A binder for this G/U mismatch-specific uracil-DNA glycosylase from Actinomycetes has to satisfy several kinds of chemistry at once. The site combines an exposed strand edge, a hydrophobic patch bordered by basic side chains, and glycine-rich loops whose backbone groups need partners if they are buried. Every complex described here is a model, and every binding outcome is a prediction drawn from such models, with nothing measured.

Target sequence: MNRTAAPDATHLRPGLRLVIAGTVGQHRTTRYYAGPGNRFYELLHGSGLVDERLDPDTAFRLPDLGVGITDLVLERVERAGHEPEVLIHRREFDRAIRMVGPTAVAFVSKTAATWYARGAGERLPQGYGELSWTVAGVPAFVLPGPSGANNGMPLALRLALWTDLADFLEHLEGTGDPSMRTRA

Starting binder, 65 residues: MRDLYIFIKDPEKFKELLEKLFEKLKEAGLNPEDFSLEDILQGMENYGLDPEEDNLFEYYDEEDR

In silico complex, binder last:
Amino acid sequence: MNRTAAPDATHLRPGLRLVIAGTVGQHRTTRYYAGPGNRFYELLHGSGLVDERLDPDTAFRLPDLGVGITDLVLERVERAGHEPEVLIHRREFDRAIRMVGPTAVAFVSKTAATWYARGAGERLPQGYGELSWTVAGVPAFVLPGPSGANNGMPLALRLALWTDLADFLEHLEGTGDPSMRTRA
Amino acid sequence: MRDLYIFIKDPEKFKELLEKLFEKLKEAGLNPEDFSLEDILQGMENYGLDPEEDNLFEYYDEEDR
């Protein structure tokens, strides 16, 4: 059994704009969101959350663009005669979010947000978008998943919701109206 | 406040949903074997296969173990 008590910090550091949190890390590679048909990097760039399109082999650069990646599940627990269990170390996740201090946390799916909410005693998410509760004092948002397995949601709709996150971040940052910047 | 354990409450129902998702993936020219648990959970949310709506997960905290 892996006894690591902290979430994956490979793509985390203090002062990021956004942390994106999934449910279960990919244990067989260090390449996040590398599965067939995965739209993570396309959505991240197309929404304006980052200004450069990366890929799984360049994901290590995401913190330079203000984006961190982590997961809720710290270990998988196997019991004889049962399907594998997963263990969420909510306190360790909250500690990691506090260390980073991002403007917002985005859960990569409703399931990720639900798993966090269950552990934290918060209201379950009703859909995608802004949550009514915070993660360690940080505003939180629910995204539709970027996986190719989620092609049941059209890419255009997923992009619109990921763009809503970009707008949410701008609002939180107090960035002025672009028309205000051009008024002289 | 505490660590949370999650397991599949109804494995037969989960398998049923998984098979439906796999059919959709094959129709799209994708190989189901290439997808992780996280991918599968994301896919289930939008094919009318939402595991939370079907109460597929059991949740208990560390005090209940």
């Amino acid at each position: 059994m892996n006894r690591t008590a902290a979430p994956d910090a490979t793509h985390l550091r203090p002062g990021l704009r956004l942390v994106i949190a999934g449910t279960v890390g990919q244990h067989r590679t260090t390449r996040y969101y590398a599965g067939p048909g995965n739209r993570f990097y396309e959505l991240l760039h197309g929404s304006g959350l980052v200004d450069e399109r990366l890929d799984p082999d360049t994901a290590f650069r995401l913190p330079d663009l203000g984006v961190g990646i982590t997961d809720l599940v710290l270990e998988r627990v196997e019991r004889a005669g049962h399907e594998p269990e997963v263990l969420i170390h909510r306190r360790e996740f909250d500690r990691a979010i506090r260390m980073v201090g991002p403007t917002a946390v985005a859960f990569v799916s409703k399931t990720a947000a639900t798993w966090y909410a269950r552990g934290a005693g918060e209201r379950l998410p009703q859909g995608y978008g802004e949550l009514s509760w915070t993660v360690a004092g940080v505003p939180a948002f629910v995204l539709p998943g970027p996986s190719g397995a989620n092609n049941g949601m059209p890419l255009a709709l997923r992009l619109a919701l990921w763009t809503d996150l970009a707008d949410f971040l701008e609002h939180l940052e107090g960035t002025g109206d672009p028309s205000m910047r051009t008024r002289a | 406040m505490r660590d949370l354990y999650i397991f599949i409450k109804d494995p037969e129902k989960f398998k049923e949903l998984l098979e439906k998702l796999f059919e959709k993936l094959k129709e799209a020219g994708l190989n189901p074997e290439d997808f992780s648990l996280e991918d599968i959970l994301q896919g289930m949310e939008n094919y009318g296969l939402d595991p939370e709506e079907d109460n597929l997960f059991e949740y208990y905290d560390e005090e209940d173990r």

Each candidate is built on, and compared with, the best design so far, called the working design. Substituted residues belong to the binder, and the partners they touch belong to the target. Because substitutions arrive in groups, explanations are inferences.

The first candidate has asparagine in place of Ile6, serine in place of Gln42 and tryptophan in place of Tyr59. Ile6 pairs backbones with Val86 and contacts Ile88 and Trp115, Gln42 hydrogen-bonds to the Ser147 backbone, and Tyr59 lies against Trp115 and Arg118. The predicted effect is strongly negative. Trp59 retains those partners, but the binder shifts, losing the bond to Ser147 and its strand pairing with Val86 and Ile88. Asparagine probably suits the hydrophobic patch poorly.

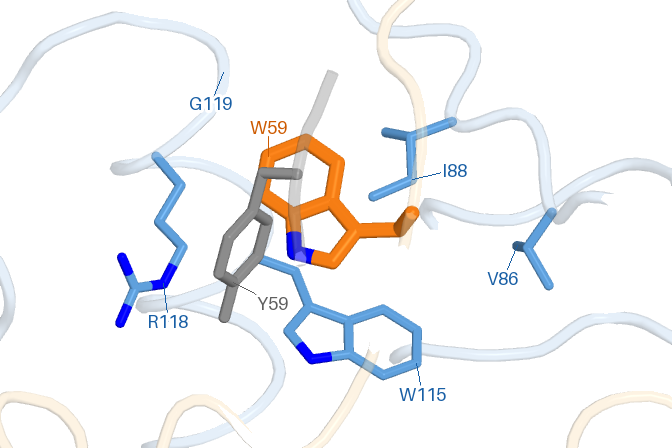
Tryptophan in place of Tyr59 near target Ile88, Trp115 and Arg118, with the old binder overlaid on the new pose (old side chain gray, new orange, target blue). These views use one predicted model apiece and draw its polar contacts as dashes; only those that persist from model to model count as bonds in the text.

Next, tryptophan is tried in place of both Tyr5, which touches Leu87, and Phe35, which touches Pro36, Gly148 and Ala149, with valine in place of Leu41, a neighbor of Trp115. This is a much poorer predicted binder, with no reliable placement on the target. Tryptophan may crowd the loops, and β-branched valine may weaken the binder's second helix.

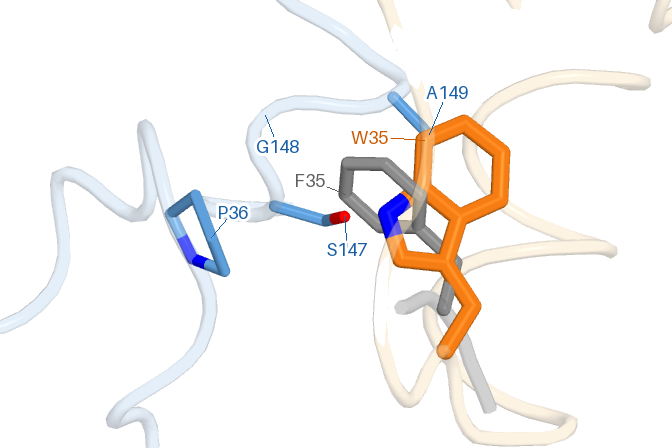
Tryptophan in place of Phe35, with target Pro36, Gly148 and Ala149.

Another candidate carries methionine in place of Phe7 and phenylalanine in place of both Asn46 and Tyr47. Phe7 rests on Glu85, Asn46 hydrogen-bonds to Asn150 and touches Met153, and Tyr47 grazes Gly152. Predicted binding is essentially unchanged, and the starting design is retained. Phe46 exchanges the hydrogen bond for contact with Gly152, while the other two contribute little, suggesting that this bond is dispensable.

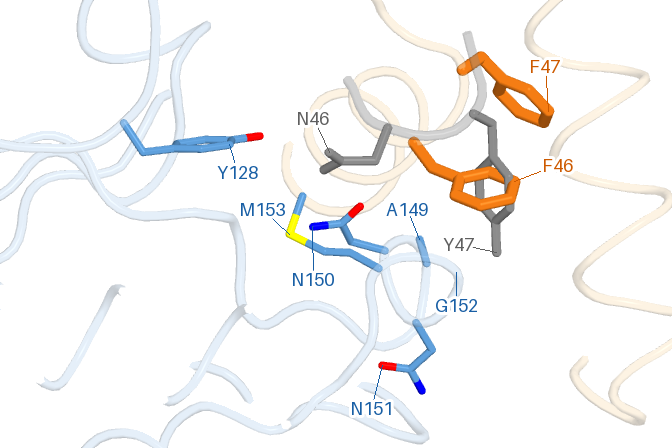
Phenylalanine in place of Asn46 and Tyr47, beside target Asn150, Gly152 and Met153.

Tryptophan in place of Arg2, alanine in place of Leu21 and lysine in place of Tyr47 alter three marginal contacts, with Arg90, Ala149 and Gly152 respectively. The set is predicted to destabilize the complex greatly, and no dependable binding mode emerges. Such faint contacts do not explain the loss; the binder's own fold may suffer.

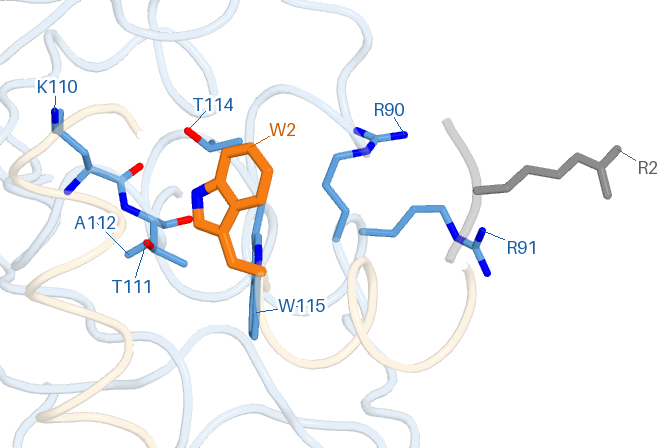
Tryptophan in place of Arg2, overlaid on the earlier pose, with target Arg90, Arg91 and Trp115.

The following candidate has methionine in place of Leu25, isoleucine in place of Leu37 and lysine in place of Glu45. Leu25 touches Ala149 and Leu37 brushes Val24, while Glu45 hydrogen-bonds to the backbones of Lys110 and Thr111 and to the Thr111 and Tyr128 side chains. A far weaker binder is expected, and its position is unresolved. Charge reversal is the likeliest cause, since lysine cannot accept these bonds and would face the target's Lys110.

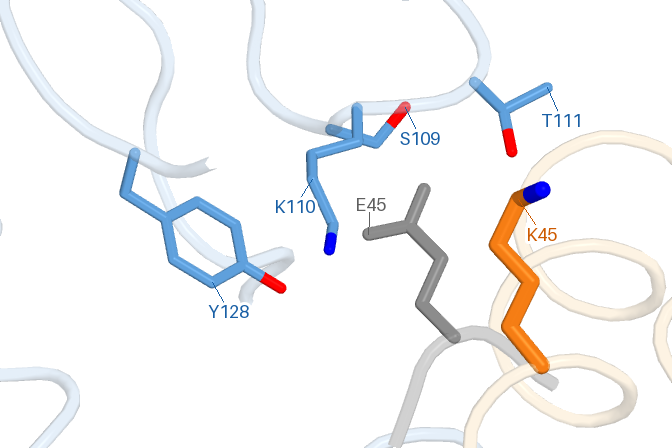
Lysine in place of Glu45, with target Ser109, Lys110, Thr111 and Tyr128.

Phenylalanine is then put in place of Leu21, near Ala149, with alanine in place of Leu41, against Trp115, and serine in place of Asn46, bonded to Asn150. The predicted effect is neutral, so none is adopted. Phe21 meets Ala149 more fully and Ser46 preserves the hydrogen bond, but Ala41 leaves Trp115. Position 41 apparently tolerates a small, helix-favoring residue, unless gains elsewhere mask the cost.

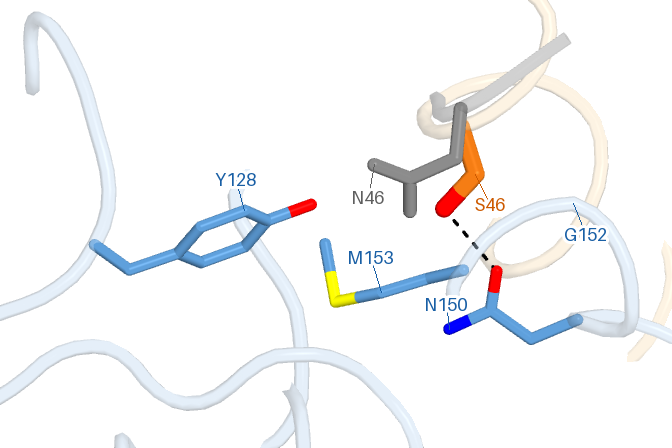
Serine in place of Asn46, with target Asn150, Gly152 and Met153.

A further candidate combines valine in place of Leu4, phenylalanine in place of Glu45 and isoleucine in place of Tyr59. Leu4 pairs with the Ile88 backbone and touches Arg118 and Gly119, Glu45 bonds around Thr111, and Tyr59 covers Trp115 and Arg118. Predicted binding falls sharply. Val4 keeps the pairing but loses Arg118, Ile59 loses Trp115, and Phe45 merely leans on Lys110. Leaving the donors around Thr111 without an acceptor is probably costly.

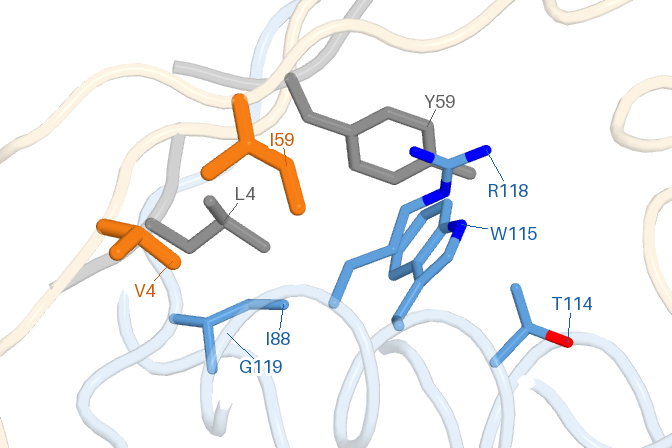
Valine in place of Leu4 and isoleucine in place of Tyr59, with target Ile88, Trp115 and Arg118.

Valine in place of Ile6 is tested alongside arginine in place of Asp39 and serine in place of Tyr47. Ile6 sits on Val86, Ile88 and Trp115, Asp39 hydrogen-bonds to Ser147, and Tyr47 lies just within reach of Gly152. The candidate is expected to be a much weaker binder and cannot be placed with confidence. Arginine, long and cationic, seems a poor replacement for the short acceptor at Ser147, though its share is not isolated.

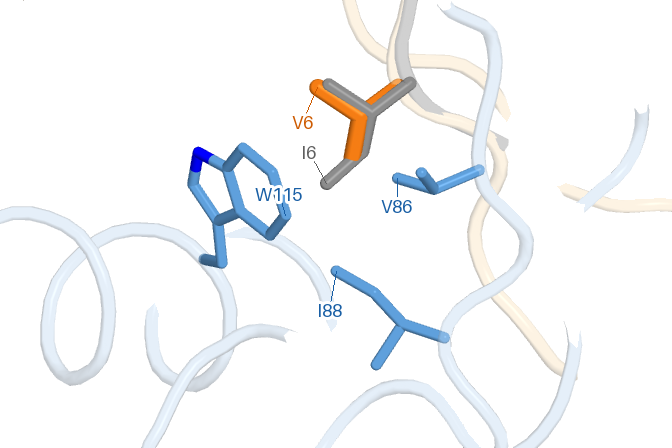
Valine in place of Ile6, with target Val86, Ile88 and Trp115.

The next set is valine in place of Ile8, glutamine in place of Leu30 and aspartate in place of Ser36. Ile8 touches Glu83, Leu30 skims Pro36, Gly148 and Asn151, and Ser36 has no lasting partner. It is predicted to stabilize the complex, and all three enter the working design. Gln30 hydrogen-bonds to the Gly148 backbone, Val8 adds Pro84, and Asp36 approaches Gln26 and His27. An amide plausibly suits exposed loop backbone better than leucine does.

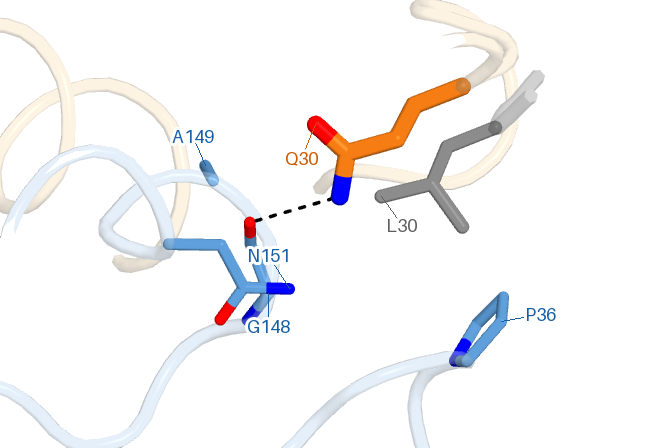
Glutamine in place of Leu30, with target Pro36, Gly148 and Asn151.

On this background come methionine in place of Phe7, threonine in place of Glu52 and tyrosine in place of Glu62. Phe7 contacts Glu85, Glu52 touches Thr114 and forms a salt bridge with Arg118, and Glu62 lightly meets Leu87. The result is a far poorer predicted binder whose docking is uncertain. Met7 was tolerated earlier, so suspicion falls on removing two acids near a basic surface.

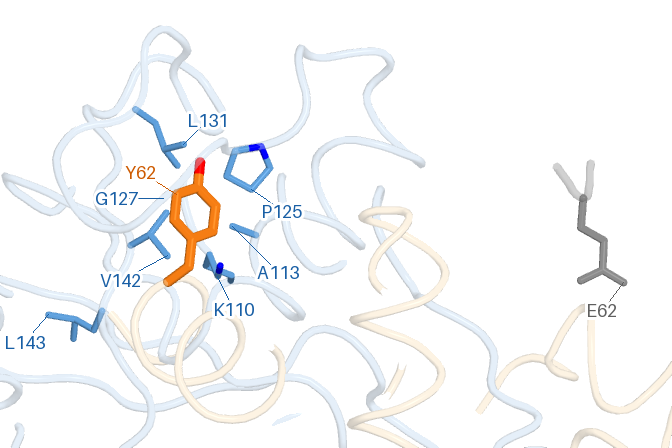
Tyrosine in place of Glu62, overlaid on the earlier pose, with target Lys110, Pro125 and Leu143.

Asparagine in place of Asp3 is combined with valine in place of Ile6 and phenylalanine in place of Asn46. Asp3 hydrogen-bonds to the Arg90 backbone, Ile6 pairs with Val86, and Asn46 now rests on Asn150 and Met153. The predicted effect is positive, and this becomes the working design. Asn3 bonds to the Arg90 and Arg91 backbones and to Glu92, Val6 maintains the pairing, and Phe46 adds Gly152. Unlike aspartate, asparagine can donate as well as accept hydrogen bonds, which may explain its fit. Val6 alone is thus unlikely to account for the earlier loss.

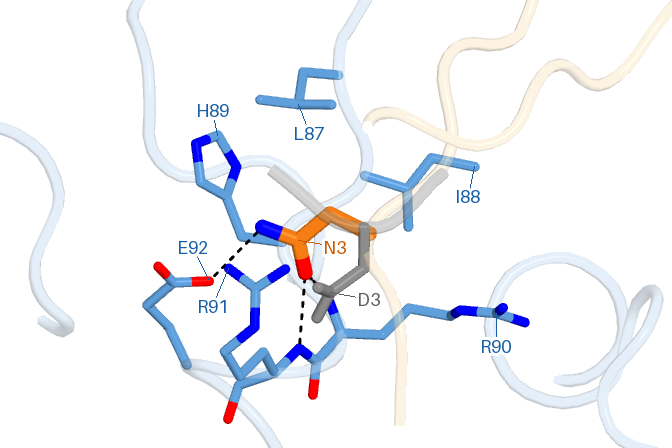
Asparagine in place of Asp3, along target Leu87 to Glu92.

The subsequent candidate has threonine in place of Phe7, which touches Glu85, tryptophan in place of Phe57, which touches Pro84, and valine in place of Tyr60, which has no consistent partner. It is expected to be a stronger binder, and all three are carried forward. Trp57 spans Pro84 and Trp115, Thr7 stays on Glu85, and Val60 remains out of contact. The larger ring probably covers the hydrophobic patch better, while β-branched residues may steady the binder's strands.

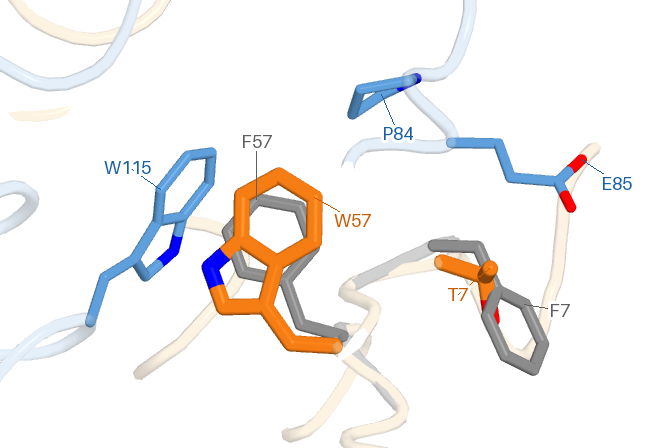
Tryptophan in place of Phe57 and threonine in place of Phe7, with target Pro84, Glu85 and Trp115.

Methionine in place of Gln42, serine in place of Glu45 and tyrosine in place of Phe46 all fall on the second helix. The originals engage the Ser147 backbone, the donors around Thr111, and Asn150, Gly152 and Met153, respectively. Together the substitutions are predicted to destabilize the complex severely. The binder moves, Ser45 and Tyr46 disengage, and Met42 touches Ser147 without a hydrogen bond. The helix seems to need polar side chains long enough to reach the target's backbone.

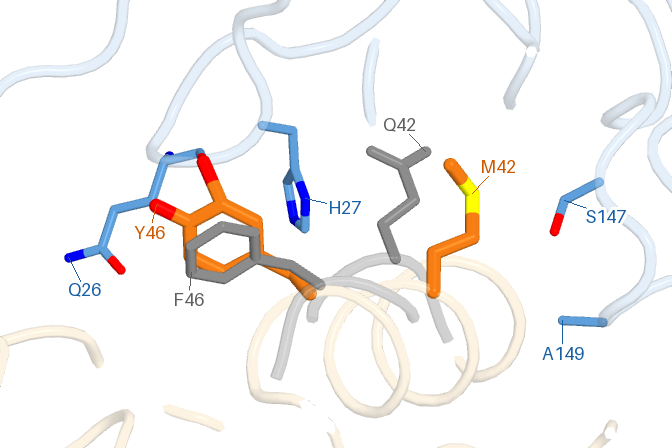
Methionine in place of Gln42 and tyrosine in place of Phe46, with target Ser147 and Ala149 and the old binder overlaid on the new pose.

Three leucines change next, with phenylalanine in place of Leu18, tyrosine in place of Leu37 and isoleucine in place of Leu41. Leu18 touches Gly81, Leu37 lies among Val24, Val77 and Pro84, and Leu41 meets Thr23 and Trp115. A much poorer predicted binder results. Both rings reach Ala80, Ile41 trades Thr23 for Thr111, and the binder's Glu45 loses its bond to Tyr128. Added bulk and β-branching may unsettle the helix despite the new contacts.

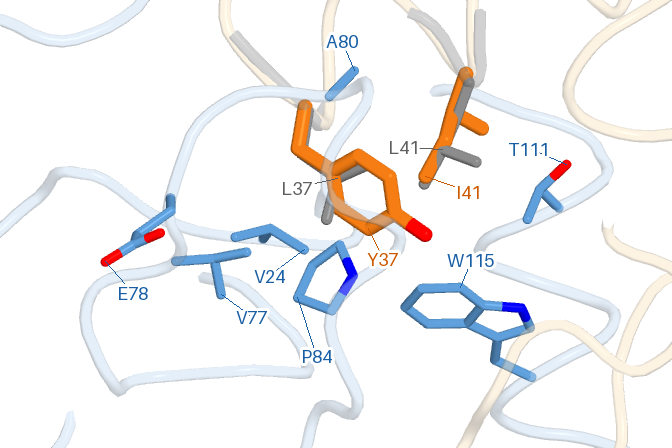
Tyrosine in place of Leu37 and isoleucine in place of Leu41, with target Val24, Val77, Pro84 and Trp115.

Another set removes charge, with asparagine in place of Asp34, glutamine in place of Glu52 and leucine in place of Glu62. Asp34 touches Pro36, Glu52 pairs with Arg118, and Glu62 now pairs with Arg91. The predicted effect is negative. The replacements still touch Pro36, Thr114 and Leu87, respectively, but both salt bridges vanish, suggesting that charge matters here beyond shape.

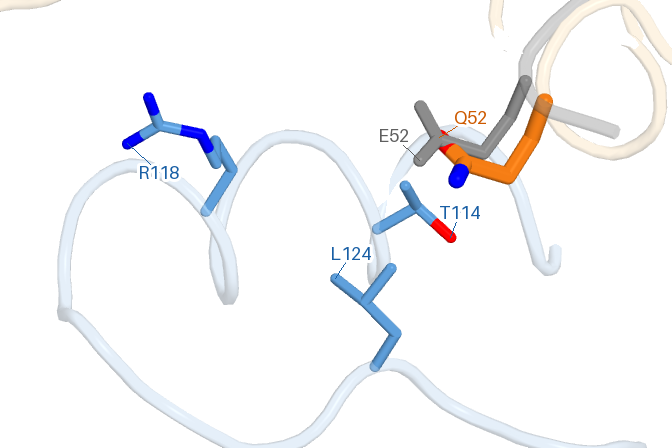
Glutamine in place of Glu52, with target Thr114, Arg118 and Leu124.

Phenylalanine in place of Met1 accompanies alanine in place of Leu4 and aspartate in place of Glu52. Met1 lies against Arg90, Arg91 and Asp94, while Leu4 and Glu52 both engage Arg118. This candidate is expected to be a weaker binder. Phe1 gains Tyr116 and Ala120, but Ala4 retains only its backbone pairing and Asp52 forms no salt bridge. Both shortened side chains appear unable to reach Arg118.

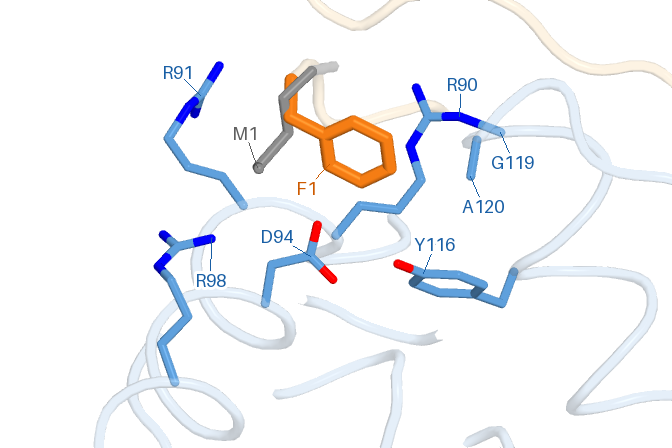
Phenylalanine in place of Met1, with target Arg91, Asp94, Tyr116 and Ala120.

Glutamine in place of Phe35 is tried with isoleucine in place of Leu41 and aspartate in place of Glu62. Phe35 covers Gly148 and Ala149, Leu41 touches Thr23 and Trp115, and Glu62 contacts Leu87 and Arg91. The predicted effect is strongly negative. Gln35 only skims the loop, Asp62 keeps the salt bridge but loses Leu87, and Ile41 again moves toward Thr111, whose side-chain bond to the binder's Glu45 disappears. Lost aromatic packing and a disturbed helix are both plausible causes.

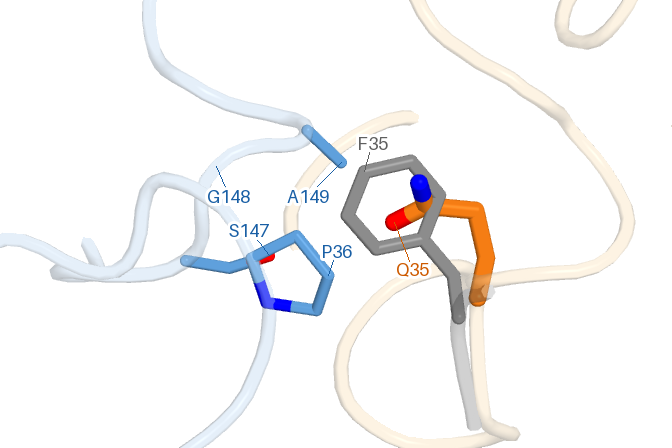
Glutamine in place of Phe35, with target Pro36, Ser147, Gly148 and Ala149.

The best design overall is therefore the one that introduced Thr7, Trp57 and Val60, having inherited Asn3, Val6, Val8, Gln30, Asp36 and Phe46. It is a far better predicted binder than the start, and its interface is modeled with confidence.

Final binder: MRNLYVTVKDPEKFKELLEKLFEKLKEAGQNPEDFDLEDILQGMEFYGLDPEEDNLWEYVDEEDR

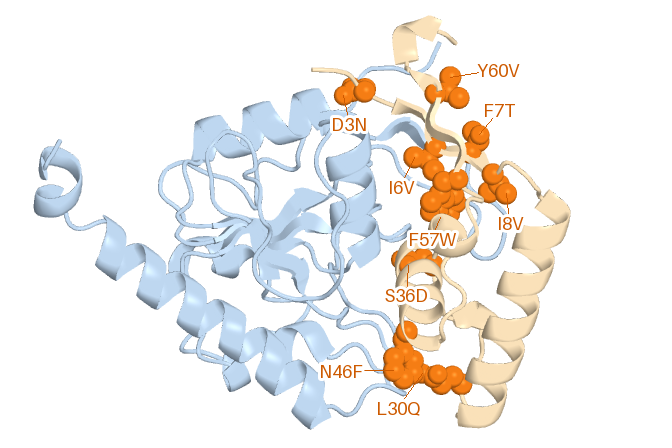
The final complex, with the target pale blue, the binder pale orange and side chains that differ from the start as orange spheres.

The predictions favor a binder whose first strand pairs with the target's Val86 and Ile88, using leucine at binder position 4 and valine or isoleucine at 6, preceded by asparagine at 3. They favor tryptophan at 57 and tyrosine at 59 over the target's Trp115, and glutamates at 52 and 62 for its Arg118 and Arg91. On the second helix, Glu45 serves the donors around the target's Thr111, Glu38 bonds to its Thr23, and Asp39 and Gln42 bond to its Ser147. The binder's Gln30 and Phe35 cover the target's Gly148 loop, while positions 7 and 46 are more permissive.

With the caveat that no substitution was tested alone, the predictions disfavor replacing Glu45 or Gln42, neutralizing the arginine-facing acids, shortening Leu4 or Glu52, exchanging Phe35, and placing β-branched residues at 37 or 41.